# Redesigning a minibinder for a DUF3800 protein from Demequina

The binder covered a surface of the Demequina DUF3800 domain-containing protein where strands bearing aromatic and aliphatic side chains lie beside an arginine-rich helix. The 64-residue starting design laid its first helix against the strands and its second mainly along that target helix. All structures and binding outcomes described here were computed, and none was measured.

Target sequence: MTMHLYSDESKVDGYRFAGALVAGEDVRRVRREALTWRVGSSHRFHTSHERPEARERALASLLRMAGTVEIAVVEHPKTHPEFLAREACVAAMATWAGGRGVTRWLLERDGPSERRDRQTIARLIRTGAVPRLHYGHAPGVAEPLLWVADLAAWMWTRGGEHREALAPLIVHHEVAADWELDAAA

Starting binder sequence: SDDYLRWLAQDPDDFLDAMEVFAETVGMLPEFDEMPDEVKEYLENGEYEKAMEIYKKEMDKVLN

The two are predicted to dock like this:
Amino acid sequence: MTMHLYSDESKVDGYRFAGALVAGEDVRRVRREALTWRVGSSHRFHTSHERPEARERALASLLRMAGTVEIAVVEHPKTHPEFLAREACVAAMATWAGGRGVTRWLLERDGPSERRDRQTIARLIRTGAVPRLHYGHAPGVAEPLLWVADLAAWMWTRGGEHREALAPLIVHHEVAADWELDAAA
Amino acid sequence: SDDYLRWLAQDPDDFLDAMEVFAETVGMLPEFDEMPDEVKEYLENGEYEKAMEIYKKEMDKVLN
Repeated sequence: MTMHLYSDESKVDGYRFAGALVAGEDVRRVRREALTWRVGSSHRFHTSHERPEARERALASLLRMAGTVEIAVVEHPKTHPEFLAREACVAAMATWAGGRGVTRWLLERDGPSERRDRQTIARLIRTGAVPRLHYGHAPGVAEPLLWVADLAAWMWTRGGEHREALAPLIVHHEVAADWELDAAA
Repeated sequence: SDDYLRWLAQDPDDFLDAMEVFAETVGMLPEFDEMPDEVKEYLENGEYEKAMEIYKKEMDKVLN
């Protein structure tokens, strides 16, 4: 059984990186379910841009997929430069994903970060810290499974009732260590 | 994007599903069935760049 991972970040009040974990045999079904989250003629669902009613429909849809979709959240304090916070979160997510048998990982494309993401993941694979996997980046409009990660990151970051609602799908939560400093320790 | 297409092409069934979703999004569903068979043959024969060119060309037609 292969596991696929789809990830996105939230930068509000800290740095959070959410991953939606889905078995390969379920990817088609989850992709099709997420596709229904679009409103009107929009080509994508983007949680922070949607009205409350659309968010609530997407949340209800996501909750019905509990046990099929699993969520991991990695966070890092905003006291570090953003690129270091992202690097730490990507490294922590990659390490966790390797332990869960992830073989395919798609990250939402953030143009300035794409090269650094590749360098981080490639180094971890090359050194043997993470098993070999196929990773890539895509714009959100191209892949509905990235909208699942987008919604999860938003709900977690929003806190309160939204974070509590996400709890049934959470299988991993981690505060990432400072990558550069803790790698030597 | 080319990175996404390369990533998709490493899993032929996922590539075909993603092409179907794109066609549904842009309203091209009836004609898509003929393209998946050709794309699947390319993927099964390891001709990933040919499969990627078909998908990229269809996406460019709609988004441009």

Each variant was compared with its parent, the best design up to that point, and its substitutions were carried forward only if it became the new parent. All substitutions were in the binder.

## Y4F, W7F, Q10P and E31K

In the binder's first helix, Y4 hydrogen-bonded to target E143, W7 lay against the strands around target L106, and Q10 hydrogen-bonded to target H134. Binder E31 had no lasting contact. With all four replaced, predicted binding was much weaker, and the binder could not be placed reliably. Lost hydrogen bonds or a helix distorted by proline may have contributed.

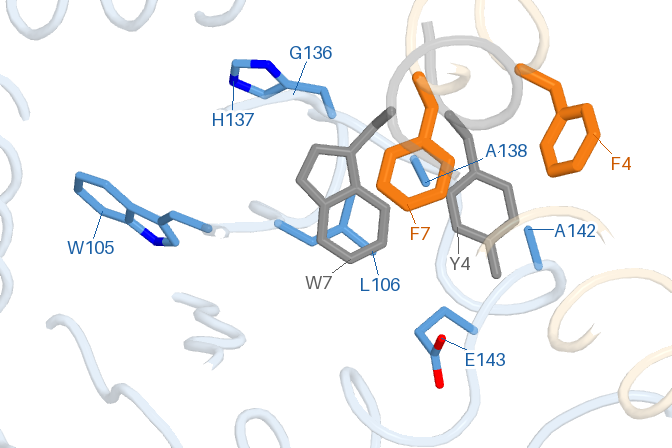
W7F and Y4F are shown near target W105, L106 and E143, with old side chains gray, new ones orange and target residues blue. The close-ups each come from a single predicted structure, whose polar contacts are dashed; a bond that most other predictions lack is treated as absent in the text.

## W7F

This variant changed only W7, which touched target Y6, R104 to L106 and H134 to G136, and hydrogen-bonded to the backbone of target W105 and H134. It was predicted to bind more weakly, and its pose was uncertain. Phenylalanine is smaller and lacks the indole NH, so it probably anchored this parent less well.

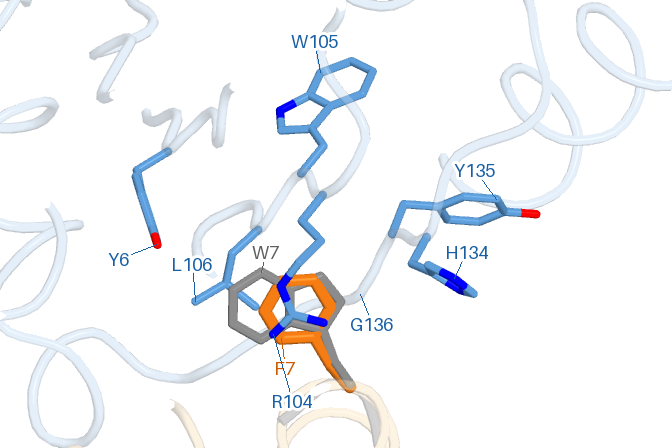
W7F is shown among target Y6, R104 to L106 and H134 to G136.

## T25I

T25, in the second helix, hydrogen-bonded to target R38 and rested against target H43. Isoleucine strengthened predicted binding, and this variant became the parent. I25 gave up the hydrogen bond but touched target L35 and W147 as well as H43, while binder E20 and E24 gained packing against target R32 and L35, respectively. A nonpolar side chain apparently suited this hydrophobic patch better than a hydroxyl.

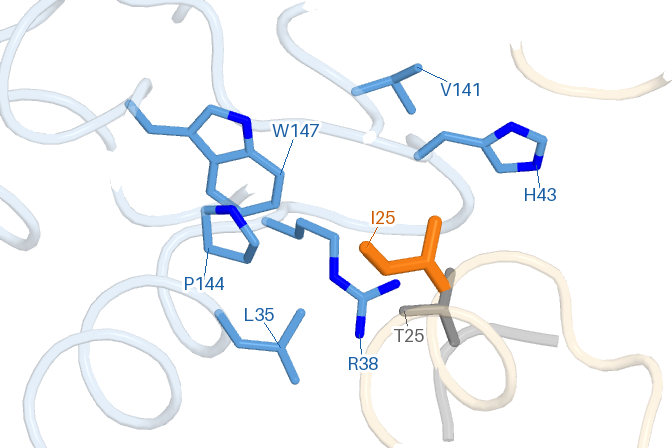
T25I is shown with target L35, R38, H43 and W147.

## A18G

A18, also in the second helix, only grazed target R31. Removing its methyl group left predicted binding about the same. Glycine made the same marginal contact, suggesting that the methyl contributed little.

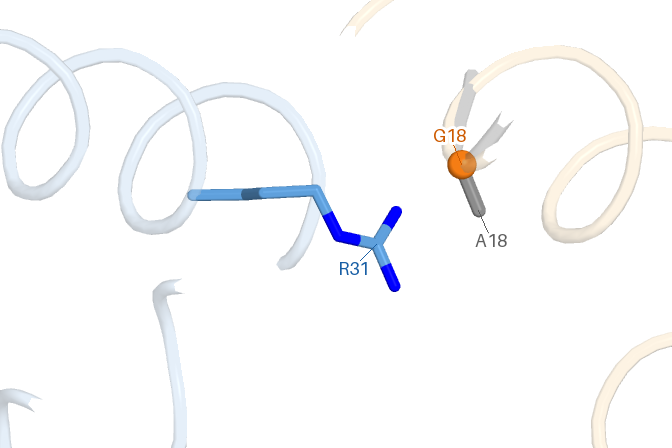
A18G is shown beside target R31.

## D3R, Y4V, W7Y and D17E

Binder D3 hydrogen-bonded to the backbone of target H137, near the like charge of target E114. Binder Y4 and W7 covered the strands, and D17 formed salt bridges with target R28, R31 and R32. The variant was predicted to bind far more weakly, and no dependable pose emerged. Shrinking both aromatic residues was a plausible cause, though inseparable from the other changes.

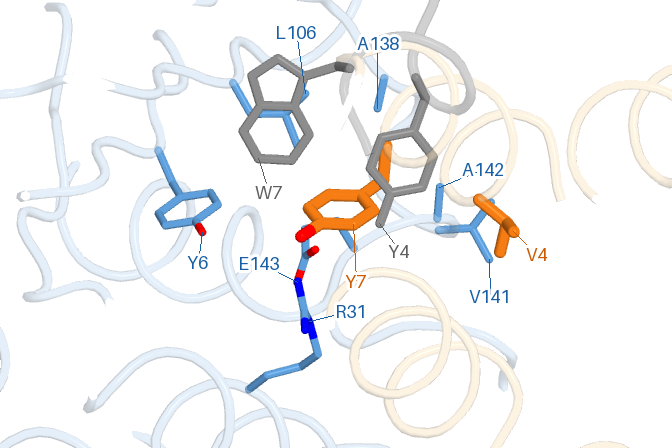
W7Y and Y4V are shown near target Y6, L106 and A142, with the variant laid onto the parent's pose.

## Q10L

Q10 both touched and hydrogen-bonded to target H134. With leucine there, predicted binding was essentially unchanged. L10 kept the packing without the hydrogen bond, which therefore seemed dispensable. Elsewhere, binder E20 stopped packing against target R32.

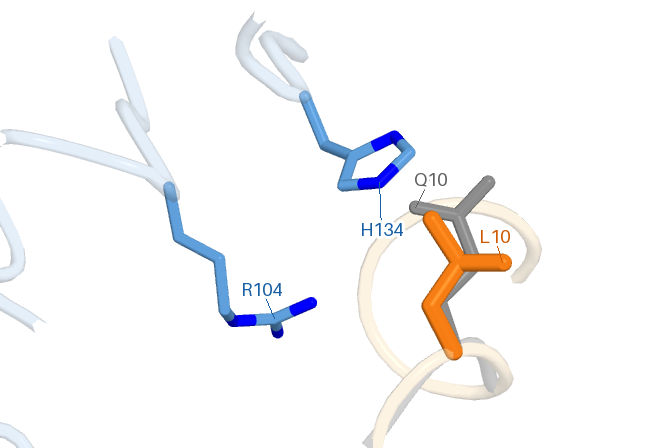
Q10L is shown with target R104 and H134.

## A18G, V21T, M35K and E58F

Binder V21 sat against target R31, R32, L35 and P144, and A18 brushed target R31. M35 and E58, in the binder's third and fourth helices, made no consistent contact. This combination was predicted to bind more tightly and became the parent.

T21, similar in shape to valine, kept its partners except target R32, against which binder E20 also stopped packing. G18 remained marginal, and K35 and F58 stayed off the target. These contacts did not explain the gain, and A18G alone had been neutral.

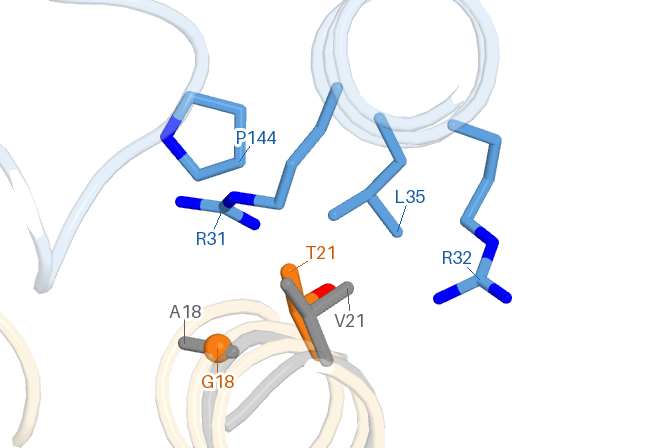
V21T and A18G are shown with target R31, R32, L35 and P144.

## P30K

P30 lay in the third helix, with no stable target contact. Lysine made little difference to predicted binding, probably because it too found no partner on the target.

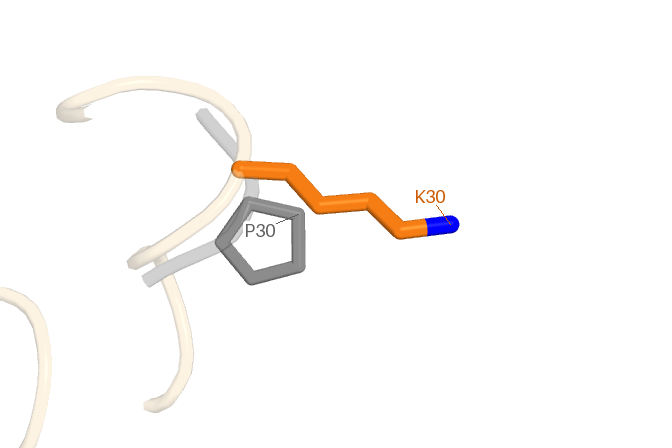
P30K is shown with no target residue close enough to draw.

## D14E

D14, in the second helix, formed salt bridges with target R31 and R104. Predicted binding stayed level when it was lengthened to glutamate. E14 kept the bridge to R31 but only packed against R104. Binder D17 gained packing against target R31, while Y4 lost its contacts with target E143, so gains and losses may have balanced.

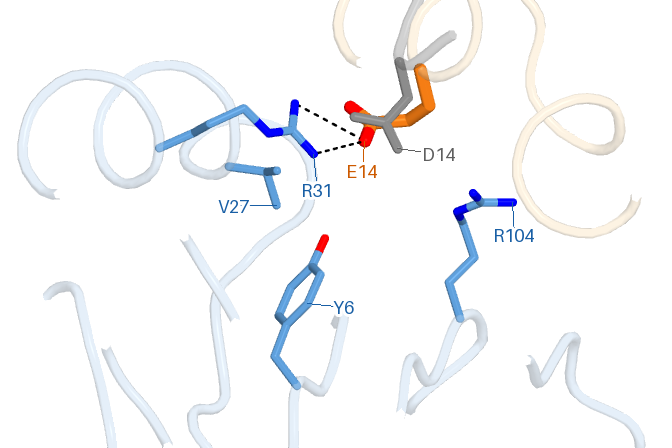
D14E is shown with target Y6, V27, R31 and R104.

## Y4F, W7F, Q10G and T21V

Binder Y4, W7 and Q10 held the first helix against the strands, while T21 touched target R31, L35 and P144. Predicted binding was far weaker after these substitutions, with no trustworthy pose. Valine had already been tolerated at position 21, so the likelier cause lay in the first helix, which lost hydrogen-bonding groups and acquired a flexible glycine.

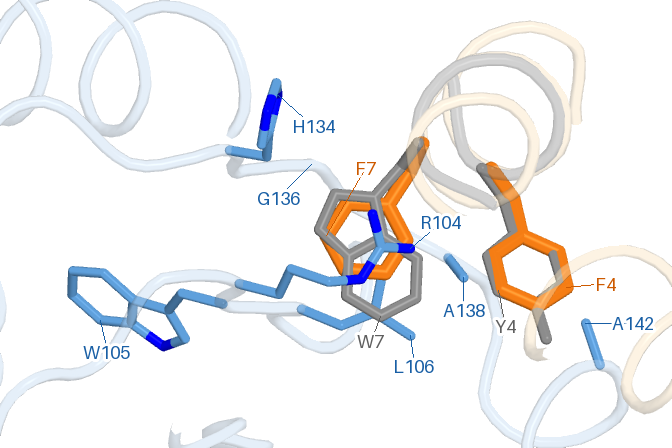
W7F and Y4F are shown near target R104, L106, H134 and A142.

## G18W

G18, which scarcely reached target R31, was replaced with tryptophan. The variant was predicted to bind more weakly. W18 packed against target R31, and binder M59 reached target A142, but binder Y4, T21 and I25 lost packing against target E143, P144 and W147, respectively. The bulky ring probably disturbed the seating of both helices.

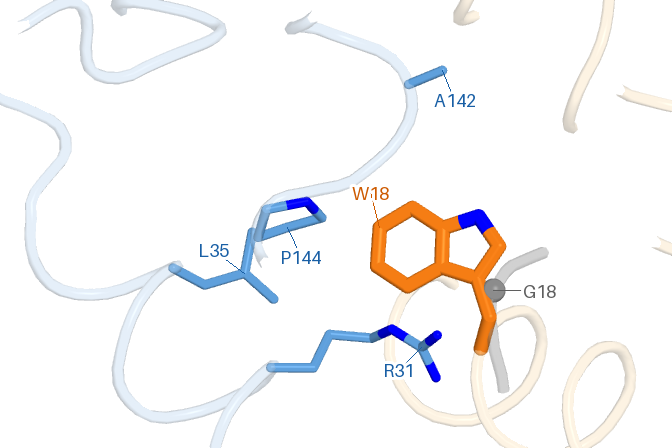
G18W is shown with target R31, L35, A142 and P144.

## P36K

P36 lay in the third helix and made no persistent contact with the target. With lysine in its place, predicted binding was much stronger, and the variant became the parent. K36 did not engage the target either, so contacts offered no explanation. Replacing proline restores a backbone NH and may have steadied the binder's fold.

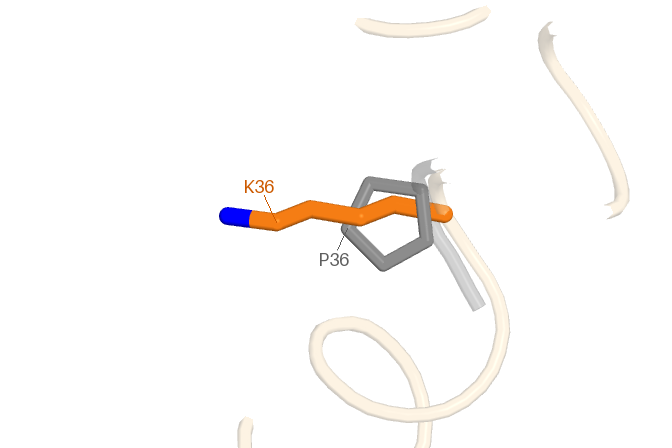
P36K is shown without target residues, none being near enough to draw.

## S1M, Y4F, P30K and Y55L

Binder Y4 packed against target L106, A138, A142 and E143, and hydrogen-bonded to target H137, A142 and E143. Binder S1 and Y55 grazed target R109 and A142, respectively, while P30 stood clear. Together the substitutions weakened predicted binding.

F4 kept most of the packing but none of the hydrogen bonds. M1 remained marginal, K30 and L55 had no regular partners, and binder E24 and I25 lost packing against target L35 and W147, respectively. The missing hydroxyl at position 4 may have mattered, but Y4F was not tested alone.

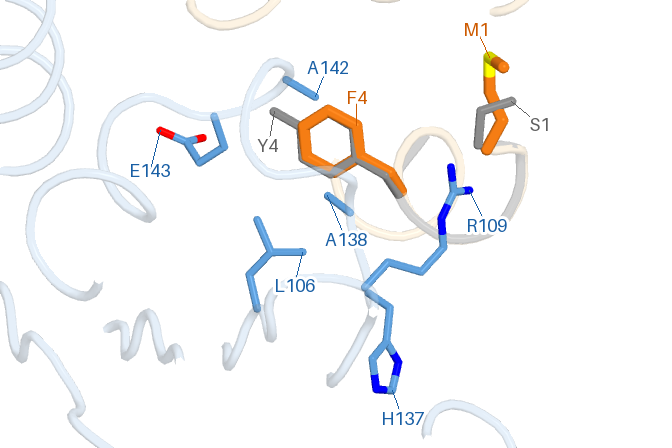
Y4F and S1M are shown with target L106, R109, A142 and E143.

## S1D

S1, at the binder's amino terminus, made only glancing contact with target R109. The aspartate variant was predicted to bind about as tightly as the parent. D1 formed a salt bridge with that arginine, but an ion pair at a presumably mobile, solvated chain end may be worth little.

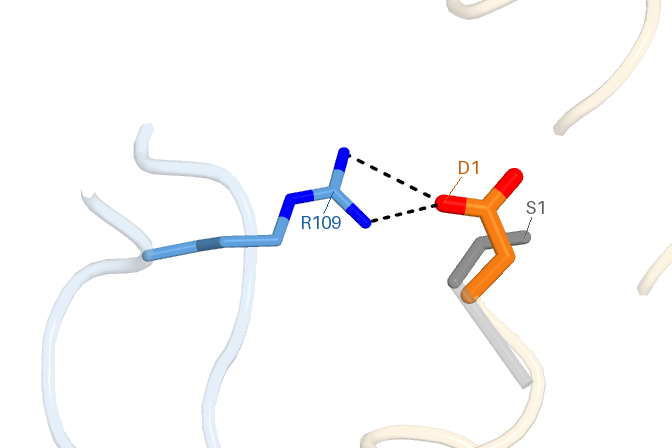
S1D is shown beside target R109.

## Y4F, W7F, T21V and V62F

Binder Y4 and W7 lay on the strands, T21 touched target R31, L35 and P144, and V62, in the fourth helix, just reached target H43. Predicted binding was about equal to the parent's.

F4 and F7 kept much of the packing but lost hydrogen bonds, and binder E20 and E24 lost salt bridges. In exchange, V21 reached target R32, F62 lay against target H43 and V141, and I25 also met V141. This added packing may have offset the losses, or this parent may have tolerated smaller rings better than earlier ones did.

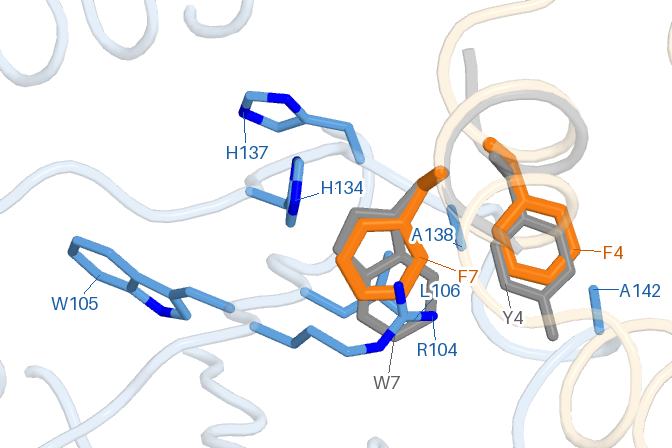
W7F and Y4F are shown among target W105, L106, H134 and A138.

## G18Y

Tyrosine replaced G18, which lay barely within reach of target R31. Predicted binding became much weaker. Y18 packed against target R31 and A142 and hydrogen-bonded to the latter's backbone, but binder D3, Y4 and W7 lost hydrogen bonds to the target backbone. As with tryptophan, a large ring here seemed to make its contacts at the expense of established ones.

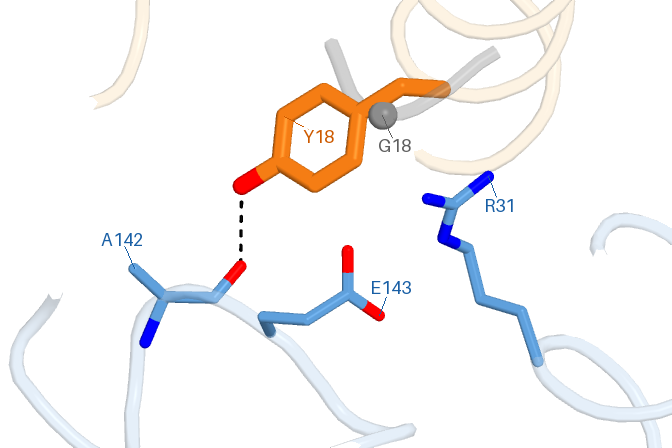
G18Y is shown with target R31, A142 and E143.

## S1A, D3F, L8V and Y55E

In this parent, D3 formed a salt bridge with target R118 and a hydrogen bond to the backbone of target H137. Binder S1, L8 and Y55 touched the target only lightly. The variant was predicted to bind far more weakly.

F3 lay against target R118 and Y135 without those polar bonds, and the other substituted positions lost contact. Binder Q10 gained target R104 and I25 gained target P144, but Y4 came away from target L106 and A138. The first helix had probably shifted, though no single substitution could be blamed.

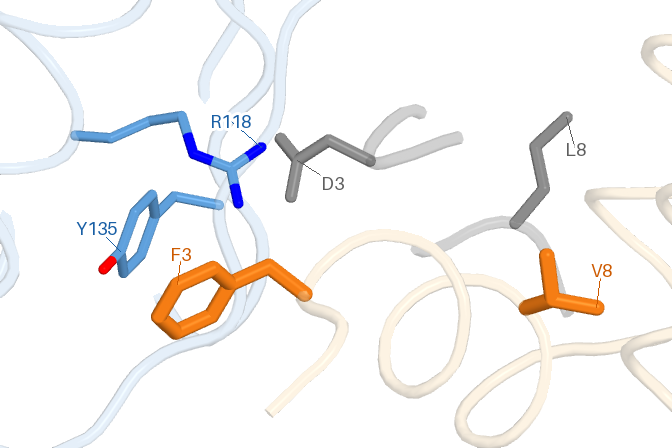
D3F and L8V are shown with target R118 and Y135, with the parent laid onto the variant's pose.

## E20D

E20, in the second helix, formed a salt bridge with target R28. Shortening it to aspartate had no appreciable effect on predicted binding. D20 paired with target R32 instead, suggesting that either arginine could serve.

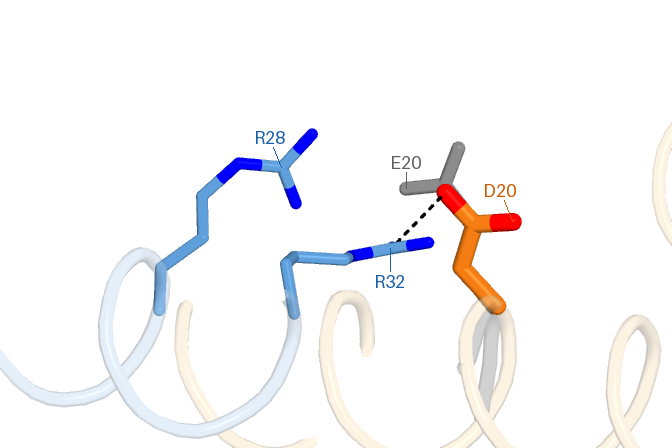
E20D is shown with target R28 and R32.

## The design carrying A18G, V21T, T25I, M35K, P36K and E58F

The best design was the P36K variant, which inherited T25I and the combination of A18G, V21T, M35K and E58F. It was predicted to bind far more tightly than the starting design, and its interface was modelled with confidence.

Final binder sequence: SDDYLRWLAQDPDDFLDGMETFAEIVGMLPEFDEKKDEVKEYLENGEYEKAMEIYKKFMDKVLN

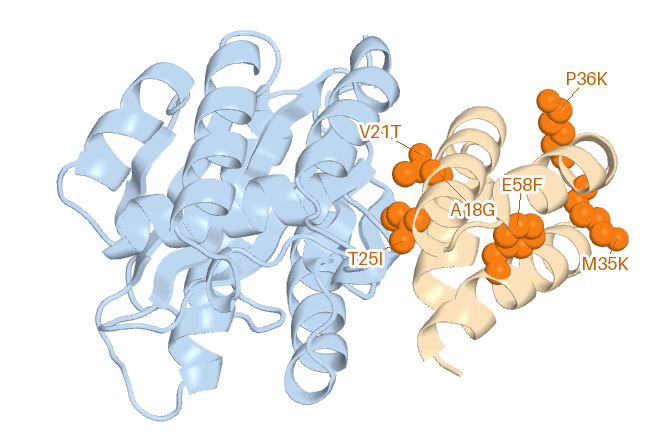
The final complex is shown with the target pale blue, the binder pale orange and side chains that differ from the start as orange spheres.

## What the target wants from a binder

The predictions favored aromatic residues at binder positions 4 and 7, preferably tyrosine and tryptophan, which combined packing around target L106 with hydrogen bonds. Phenylalanines there were tolerated only in a variant with extra packing elsewhere. Binder D3 supplied polar contacts with target R118 and H137, while position 10 accepted glutamine or leucine.

Along the second helix, the favored designs kept acidic residues at 14, 17, 20 and 24 facing the target's arginines, with either side-chain length accepted at 14 and 20. They had glycine or alanine at 18, threonine or valine at 21, and isoleucine at 25 against target L35, H43 and W147. Away from the interface, lysine was strongly preferred to proline at 36.

The predictions argued against large rings at position 18, even when these added contacts, and against most combinations that stripped the first helix of its hydrogen bonds to the target, including those that placed proline or glycine at position 10.